# A helical minibinder against a CSN8/PSMD8/EIF3K domain

The surface this binder covers is mostly helical and largely nonpolar, lined with leucines and bordered by loops and a few polar side chains. It belongs to a CSN8/PSMD8/EIF3K domain-containing protein from Endopterygota. The binder, 63 residues long, lays two helices across it.

Target sequence: MAEAMKQTVGSMLKGIERYNPDNLPTLERYVEVQSRENSYDLEANLAVLKLYQFNPLSFNIDITCQILLKALTNLPHTDFILCKCLLYDKQKKSKEI

Starting binder: MSAEEAMLEALEEILRILDGIERNYSKMGIDDPAEKERTLRKMQELKRILRERIEELRREMAS

All structures and binding effects described here are computed, and none is measured. Each round mutates the incumbent, the best design so far, and is judged against it.

Binder helix 1 runs from target L75 and L42, past L46 and L49, to Q53 and P56. Helix 2 returns over target F59, I61, L68 and L72.

## Along the two helices

Round 1 tries A10L+T39K+L57F, and predicted binding is weaker. Binder L10 keeps alanine's contact with target L42 and adds L46, while K39 trades target F59 for I61. Binder position 57, which only grazed target L75, now has no lasting contact. Helix 1 also rearranges, with binder I14 moving from target L49 to L46. No one mutation can be blamed.

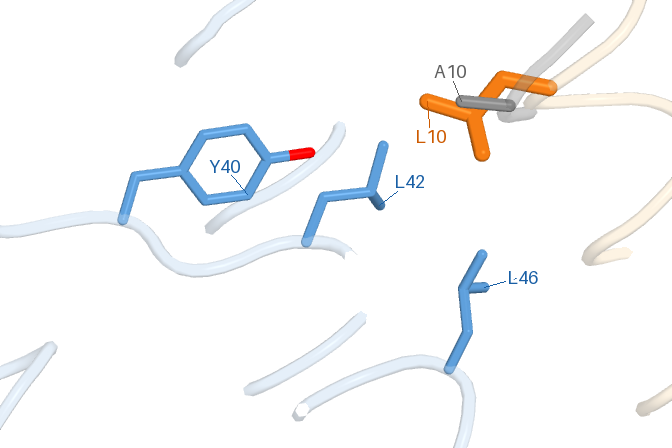
A10L beside target Y40, L42 and L46, with the old side chain in gray, the new one in orange and target residues in blue. Dashes in these pictures mark polar contacts in a single prediction; a bond that most other predictions lack is treated as absent in the text.

In round 2, N24Y+T39S+R53E makes predicted binding much weaker. Binder N24 had hydrogen-bonded to the backbone of target Q53, T39 had rested on target F59, and R53 had lain against target L72 and L75. The variant cannot be placed reliably, so its new contacts are unknown.

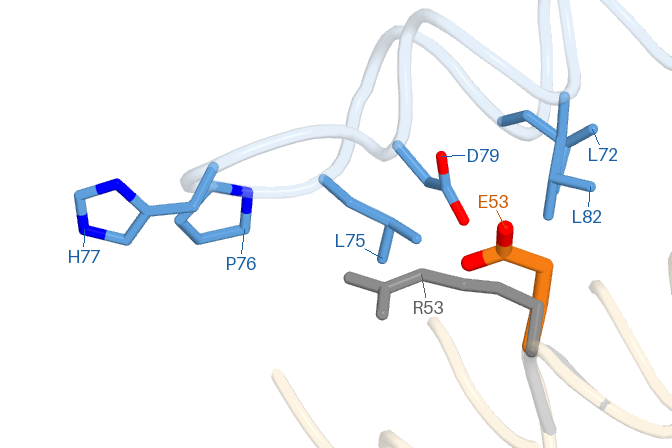
R53E, laid onto the earlier design's pose, with target L72, L75, P76, H77, D79 and L82.

## The patch around target Y52 and Q53

Round 3, I21M, is disfavored by the calculation. Methionine meets the same target residues as isoleucine: L49, Y52, Q53 and F59. The contacts therefore do not explain the loss, though a branched, less flexible side chain may fill this site better.

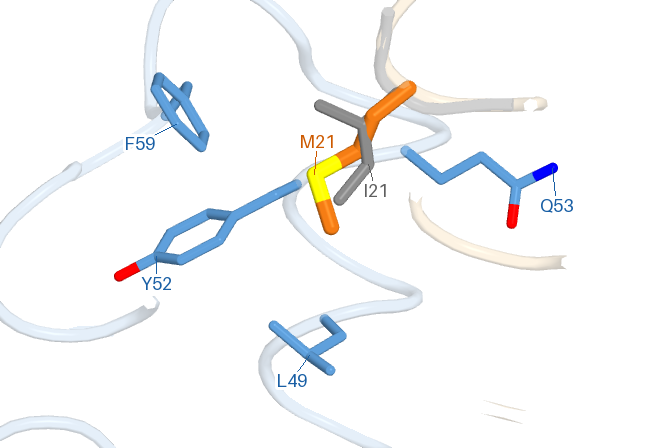
I21M among target L49, Y52, Q53 and F59.

With N24D in round 4, predicted binding is far weaker. The binder's asparagine sat against target P56 and hydrogen-bonded to the Q53 backbone, whereas aspartate yields no dependable placement. The two side chains are nearly the same shape, but aspartate is charged and lacks the amide NH2. A plausible inference is that the target backbone needs a hydrogen-bond donor here.

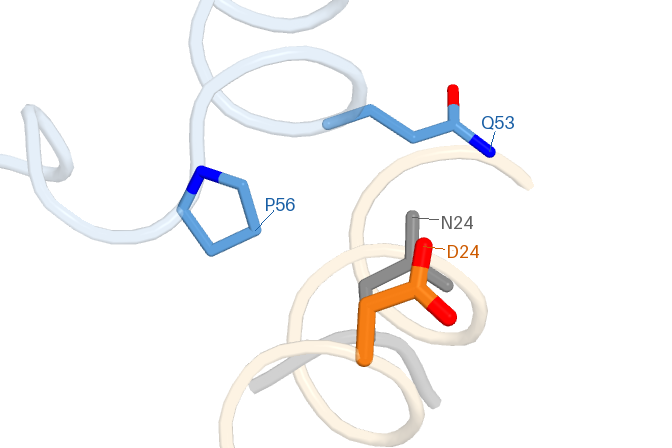
N24D with target Q53 and P56.

## Helix 2 over target L68 and L72

Round 5 makes L46V in the binder, and the calculation disfavors it. Leucine nestled against target I61, C65 and L68, which the shorter valine only brushes. Binder I14 picks up target L68, but that apparently does not make up for the lost reach.

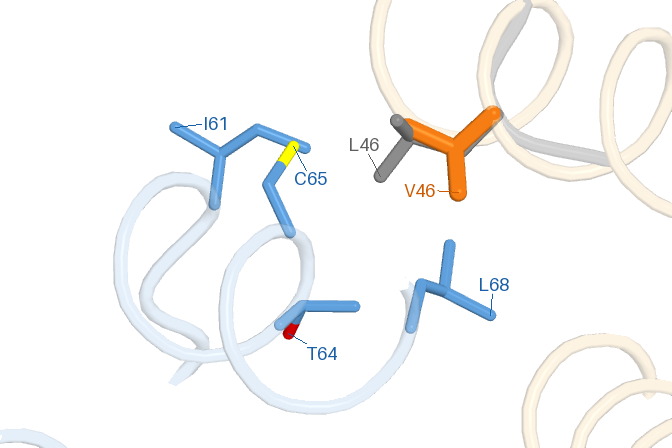
L46V with target I61, T64, C65 and L68, the old binder laid onto the new pose.

R53Q, in round 6, gives weaker predicted binding. The binder's glutamine still touches target L72 but loses arginine's contact with L75, and the binder shifts. Arginine's long nonpolar stem or its positive charge may matter, and this mutation cannot separate the two.

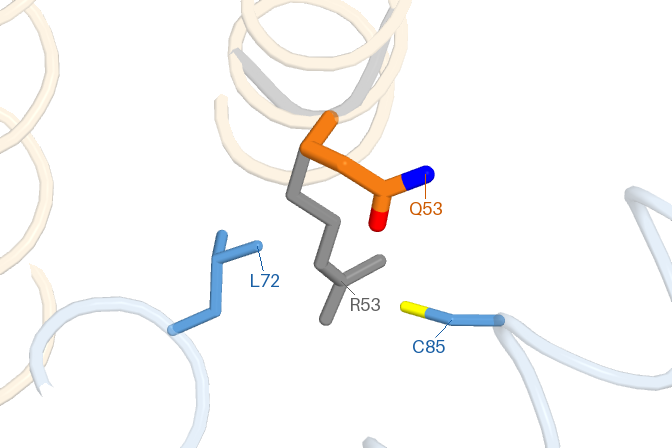
R53Q with target L72 and C85, the old binder laid onto the new pose.

## The central nonpolar face and its margins

Round 7 combines I17L+M43L+I49M, and predicted binding is stronger. Binder L17 keeps target L49 and K50 and extends to L46. Binder L43 stays on target F59, which binder Y25 now also meets, while M49 gives up isoleucine's faint touch on target L72. The wider packing at position 17 is an appealing explanation, but the mutations are not tested separately. All three carry forward in the new incumbent.

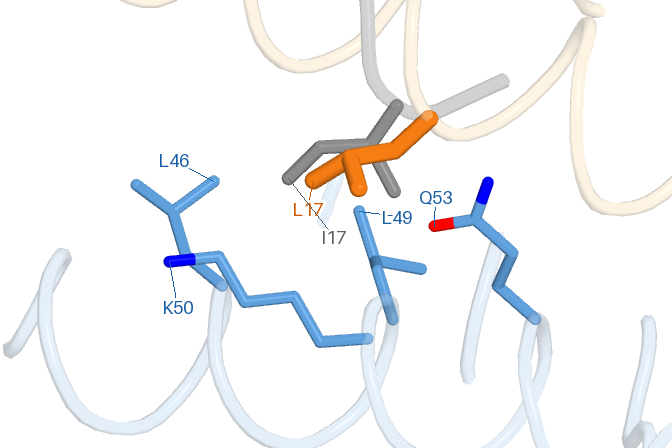
I17L with target L46, L49, K50 and Q53.

In round 8, M7N+K42M+L50F is strongly disfavored by the calculation. Binder position 7 goes from grazing target A71 to lying on L75. Binder M42 keeps target I61 and adds K90, and F50 spreads from target L68 onto L72. The binder shifts, and its A10 leaves target L42. The bulky phenylalanine may push the binder out of place, although the other mutations could contribute.

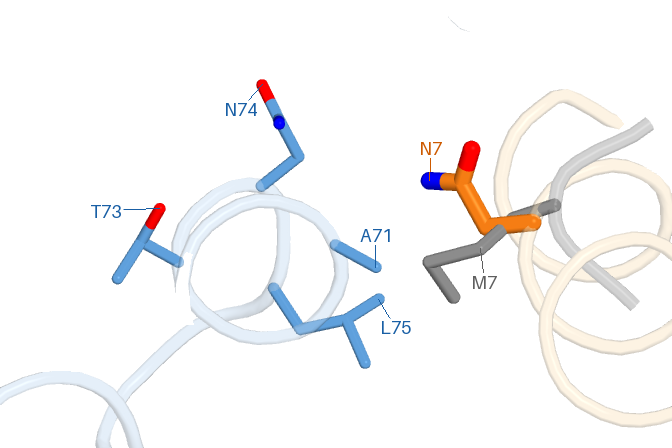
M7N near target A71, T73, N74 and L75.

Predicted binding after round 9, A10L+L18V+E45D, is much weaker. Binder L10 again adds target L46, and V18 exchanges light contacts with target L49 and T64 for packing against L68. Binder position 45 holds no steady contact in either form. As the binder moves, it gains contacts elsewhere, but its L11 loses target L72 and its I14 loses target L49. Disturbed central packing may be the cost, whichever mutation causes it.

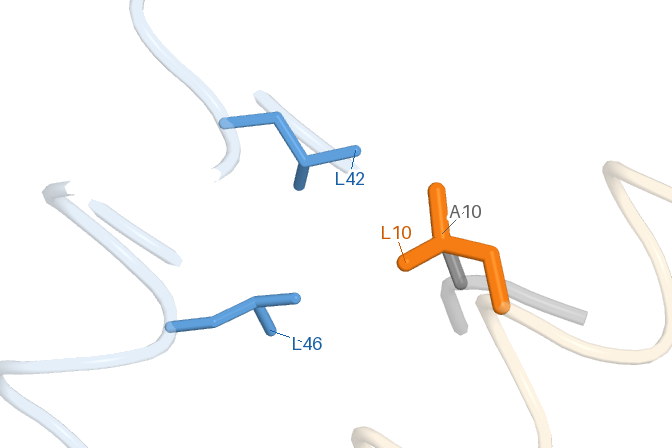
A10L with target L42 and L46.

## The rim near target L42, F59 and I61

Round 10, K42E, weakens predicted binding. The binder's glutamate keeps lysine's contact with target I61 and also reaches K90. Opposite charges might be expected to help, so the contacts leave this result unexplained.

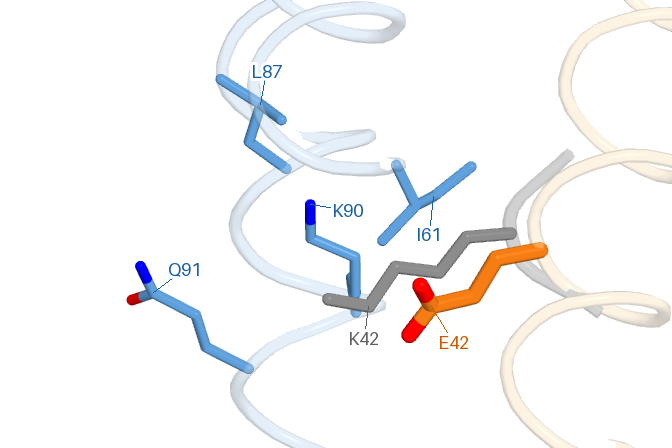
K42E with target I61, L87, K90 and Q91.

A10Y in round 11 leaves predicted binding about the same, and the incumbent stays. The tyrosine covers target L46 as well as L42, the binder shifts, and its T39 gains target I61. A large side chain evidently fits without benefit, which cautions against blaming A10L alone for rounds 1 and 9.

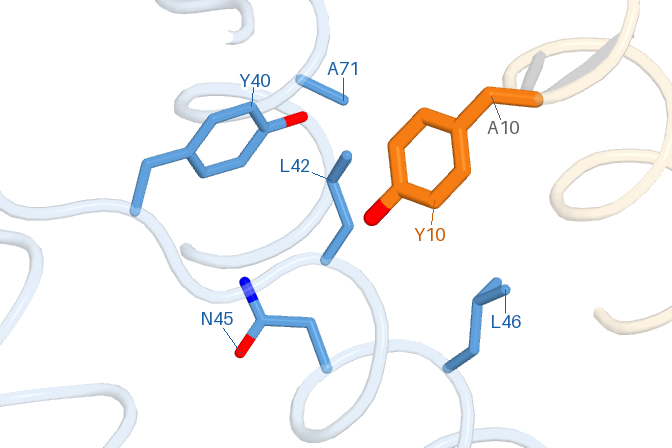
A10Y with target Y40, L42, N45, L46 and A71, the old binder laid onto the new pose.

Round 12, L43N, is neither favored nor disfavored by the calculation and is not kept. Asparagine touches target F59 just as leucine does. This contact seems not to require a nonpolar side chain.

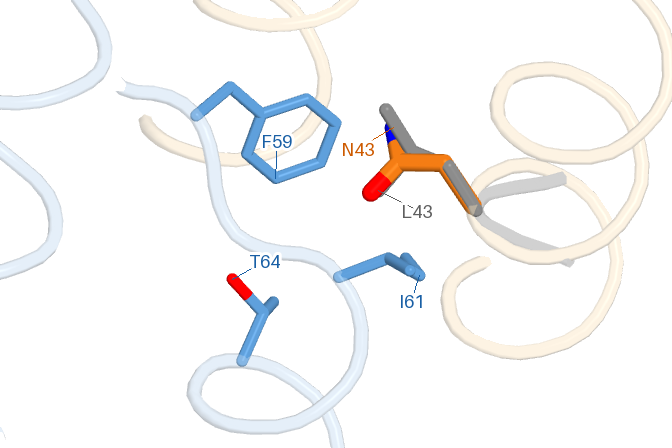
L43N with target F59, I61 and T64, the old binder laid onto the new pose.

For E45G in round 13, predicted binding is essentially unchanged, and the incumbent stands. Neither side chain has a persistent target contact. Glycine tends to loosen helices, but here the binder shifts without an evident penalty.

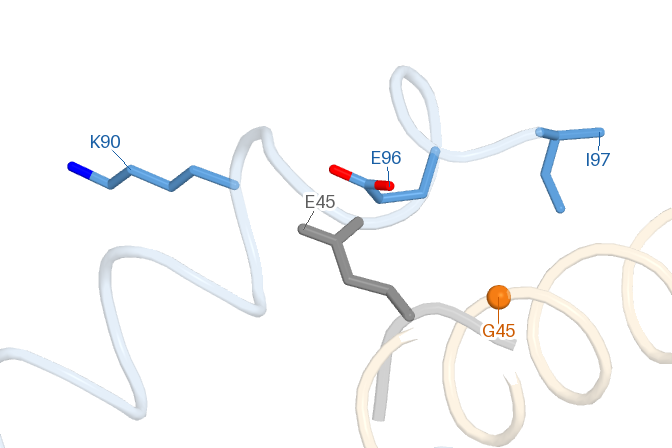
E45G with target K90, E96 and I97.

## Helix 1 from target L49 to P56

Round 14 introduces I21Y+N24Y+L43F, and the calculation strongly disfavors it. Binder I21 had filled the site beside target Y52, N24 had bonded to the target backbone, and L43 had touched target F59. With aromatic rings at all three positions, no reliable complex emerges. Crowding is possible, as is damage from losing the asparagine.

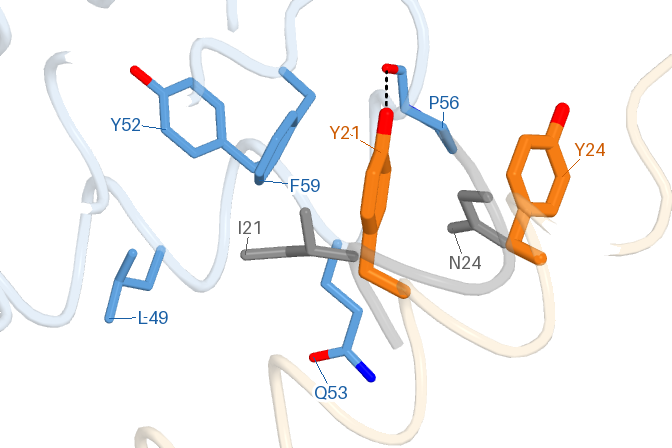
I21Y and N24Y with target L49, Y52, Q53, P56 and F59.

In round 15, I14A+L17I+N24Y gives far weaker predicted binding. Binder I14 and L17 had both covered target L49, and again the variant cannot be placed with confidence. Every variant that replaces binder N24 shares this result, so the round says little about positions 14 and 17 themselves.

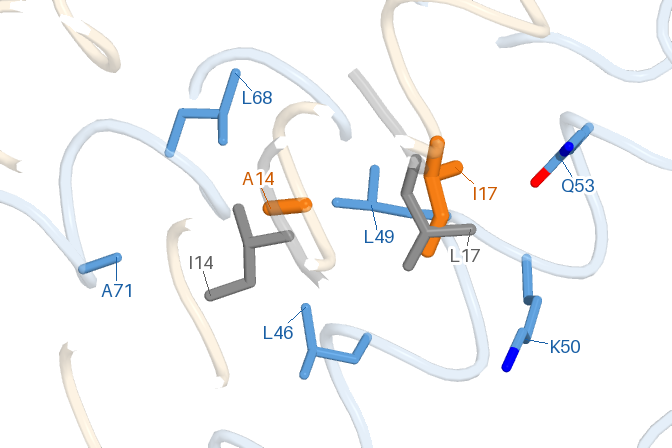
L17I and I14A with target L46, L49, K50, Q53, L68 and A71.

## The end near target L42 and L72

R53K, in round 16, makes little difference to predicted binding and is not adopted. The binder's lysine lies on target L72, as arginine does in this incumbent. Glutamine also touched L72 but was disfavored in the earlier background, suggesting that length or positive charge matters beyond that contact.

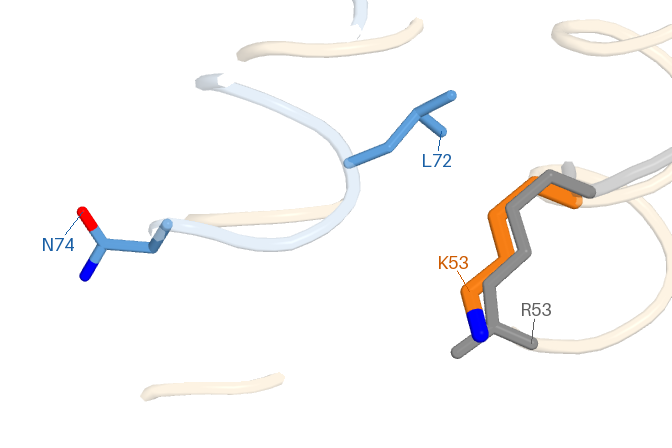
R53K with target L72 and N74.

Round 17 tries A10S, and predicted binding holds roughly level. Serine keeps the contact with target L42 as the binder shifts. Since both serine and tyrosine are tolerated, binder position 10 appears permissive. Alanine remains in the incumbent.

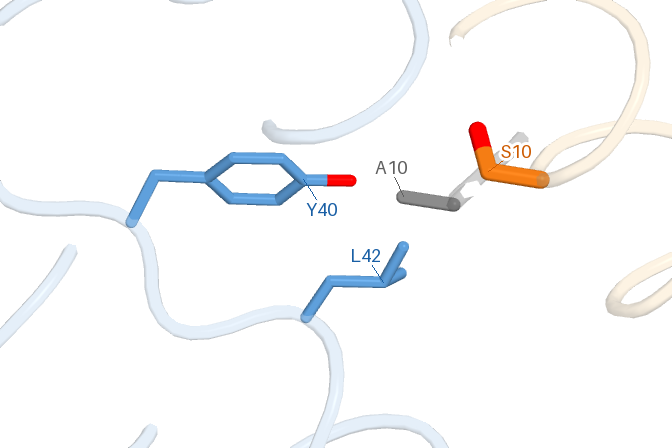
A10S with target Y40 and L42.

Round 18, L50A, is favored by the calculation and becomes the incumbent. The binder's leucine pressed on target L68, whereas alanine scarcely reaches it. The binder shifts, and its L46 now lies on target T64, C65 and L68. Removing bulk may let the helices settle better, an inference consistent with the poor showing of the variant containing L50F.

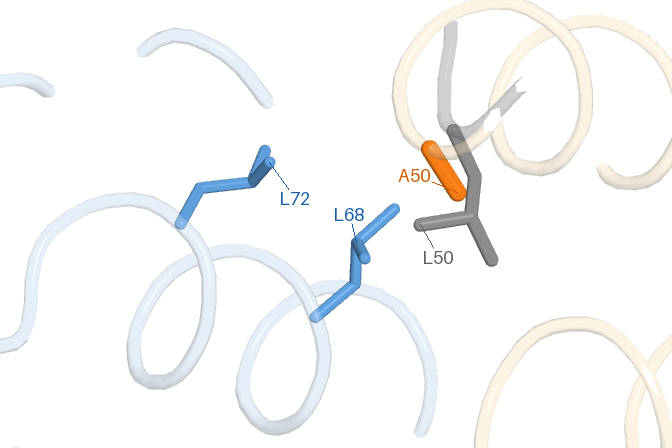
L50A with target L68 and L72.

## What the target asks of a binder

The best design overall is the starting binder with I17L+M43L+I49M+L50A. Its interface is modelled with confidence, and its predicted binding is stronger than at the start.

Final binder: MSAEEAMLEALEEILRLLDGIERNYSKMGIDDPAEKERTLRKLQELKRMARERIEELRREMAS

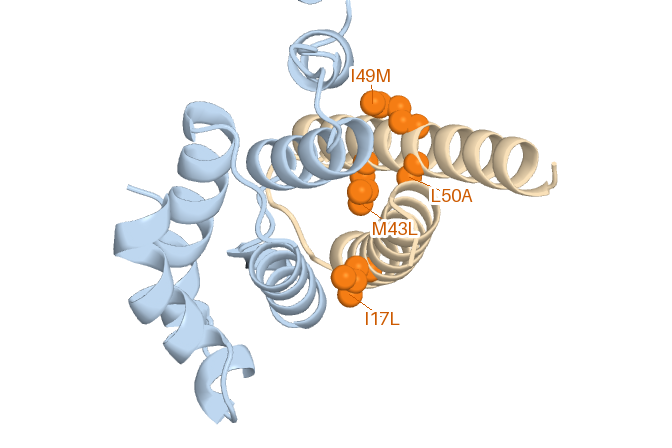
The whole final complex, with the target in pale blue, the binder in pale orange and side chains that differ from the start as orange spheres.

The predictions favor a nonpolar stripe on binder helix 1: L11 on target A71 and L72, I14 and L17 over target L49, and I21 beside target Y52 and F59. Of these, only position 21 is tested alone, and there isoleucine is preferred to methionine. The stripe ends in the clearest preference, binder N24 with its hydrogen bond to the backbone of target Q53.

On binder helix 2, the calculation favors leucine's reach at 46 toward target C65 and L68, a small alanine at 50, lysine over glutamate at 42, and a long, positive side chain at 53 over target L72. Binder positions 10, 43 and 45 tolerate the single mutations tried.

The predictions argue against replacing binder N24, shortening binder L46, or adding bulk merely to touch more of the target. On this surface, they appear to reward a good fit more than extra contact.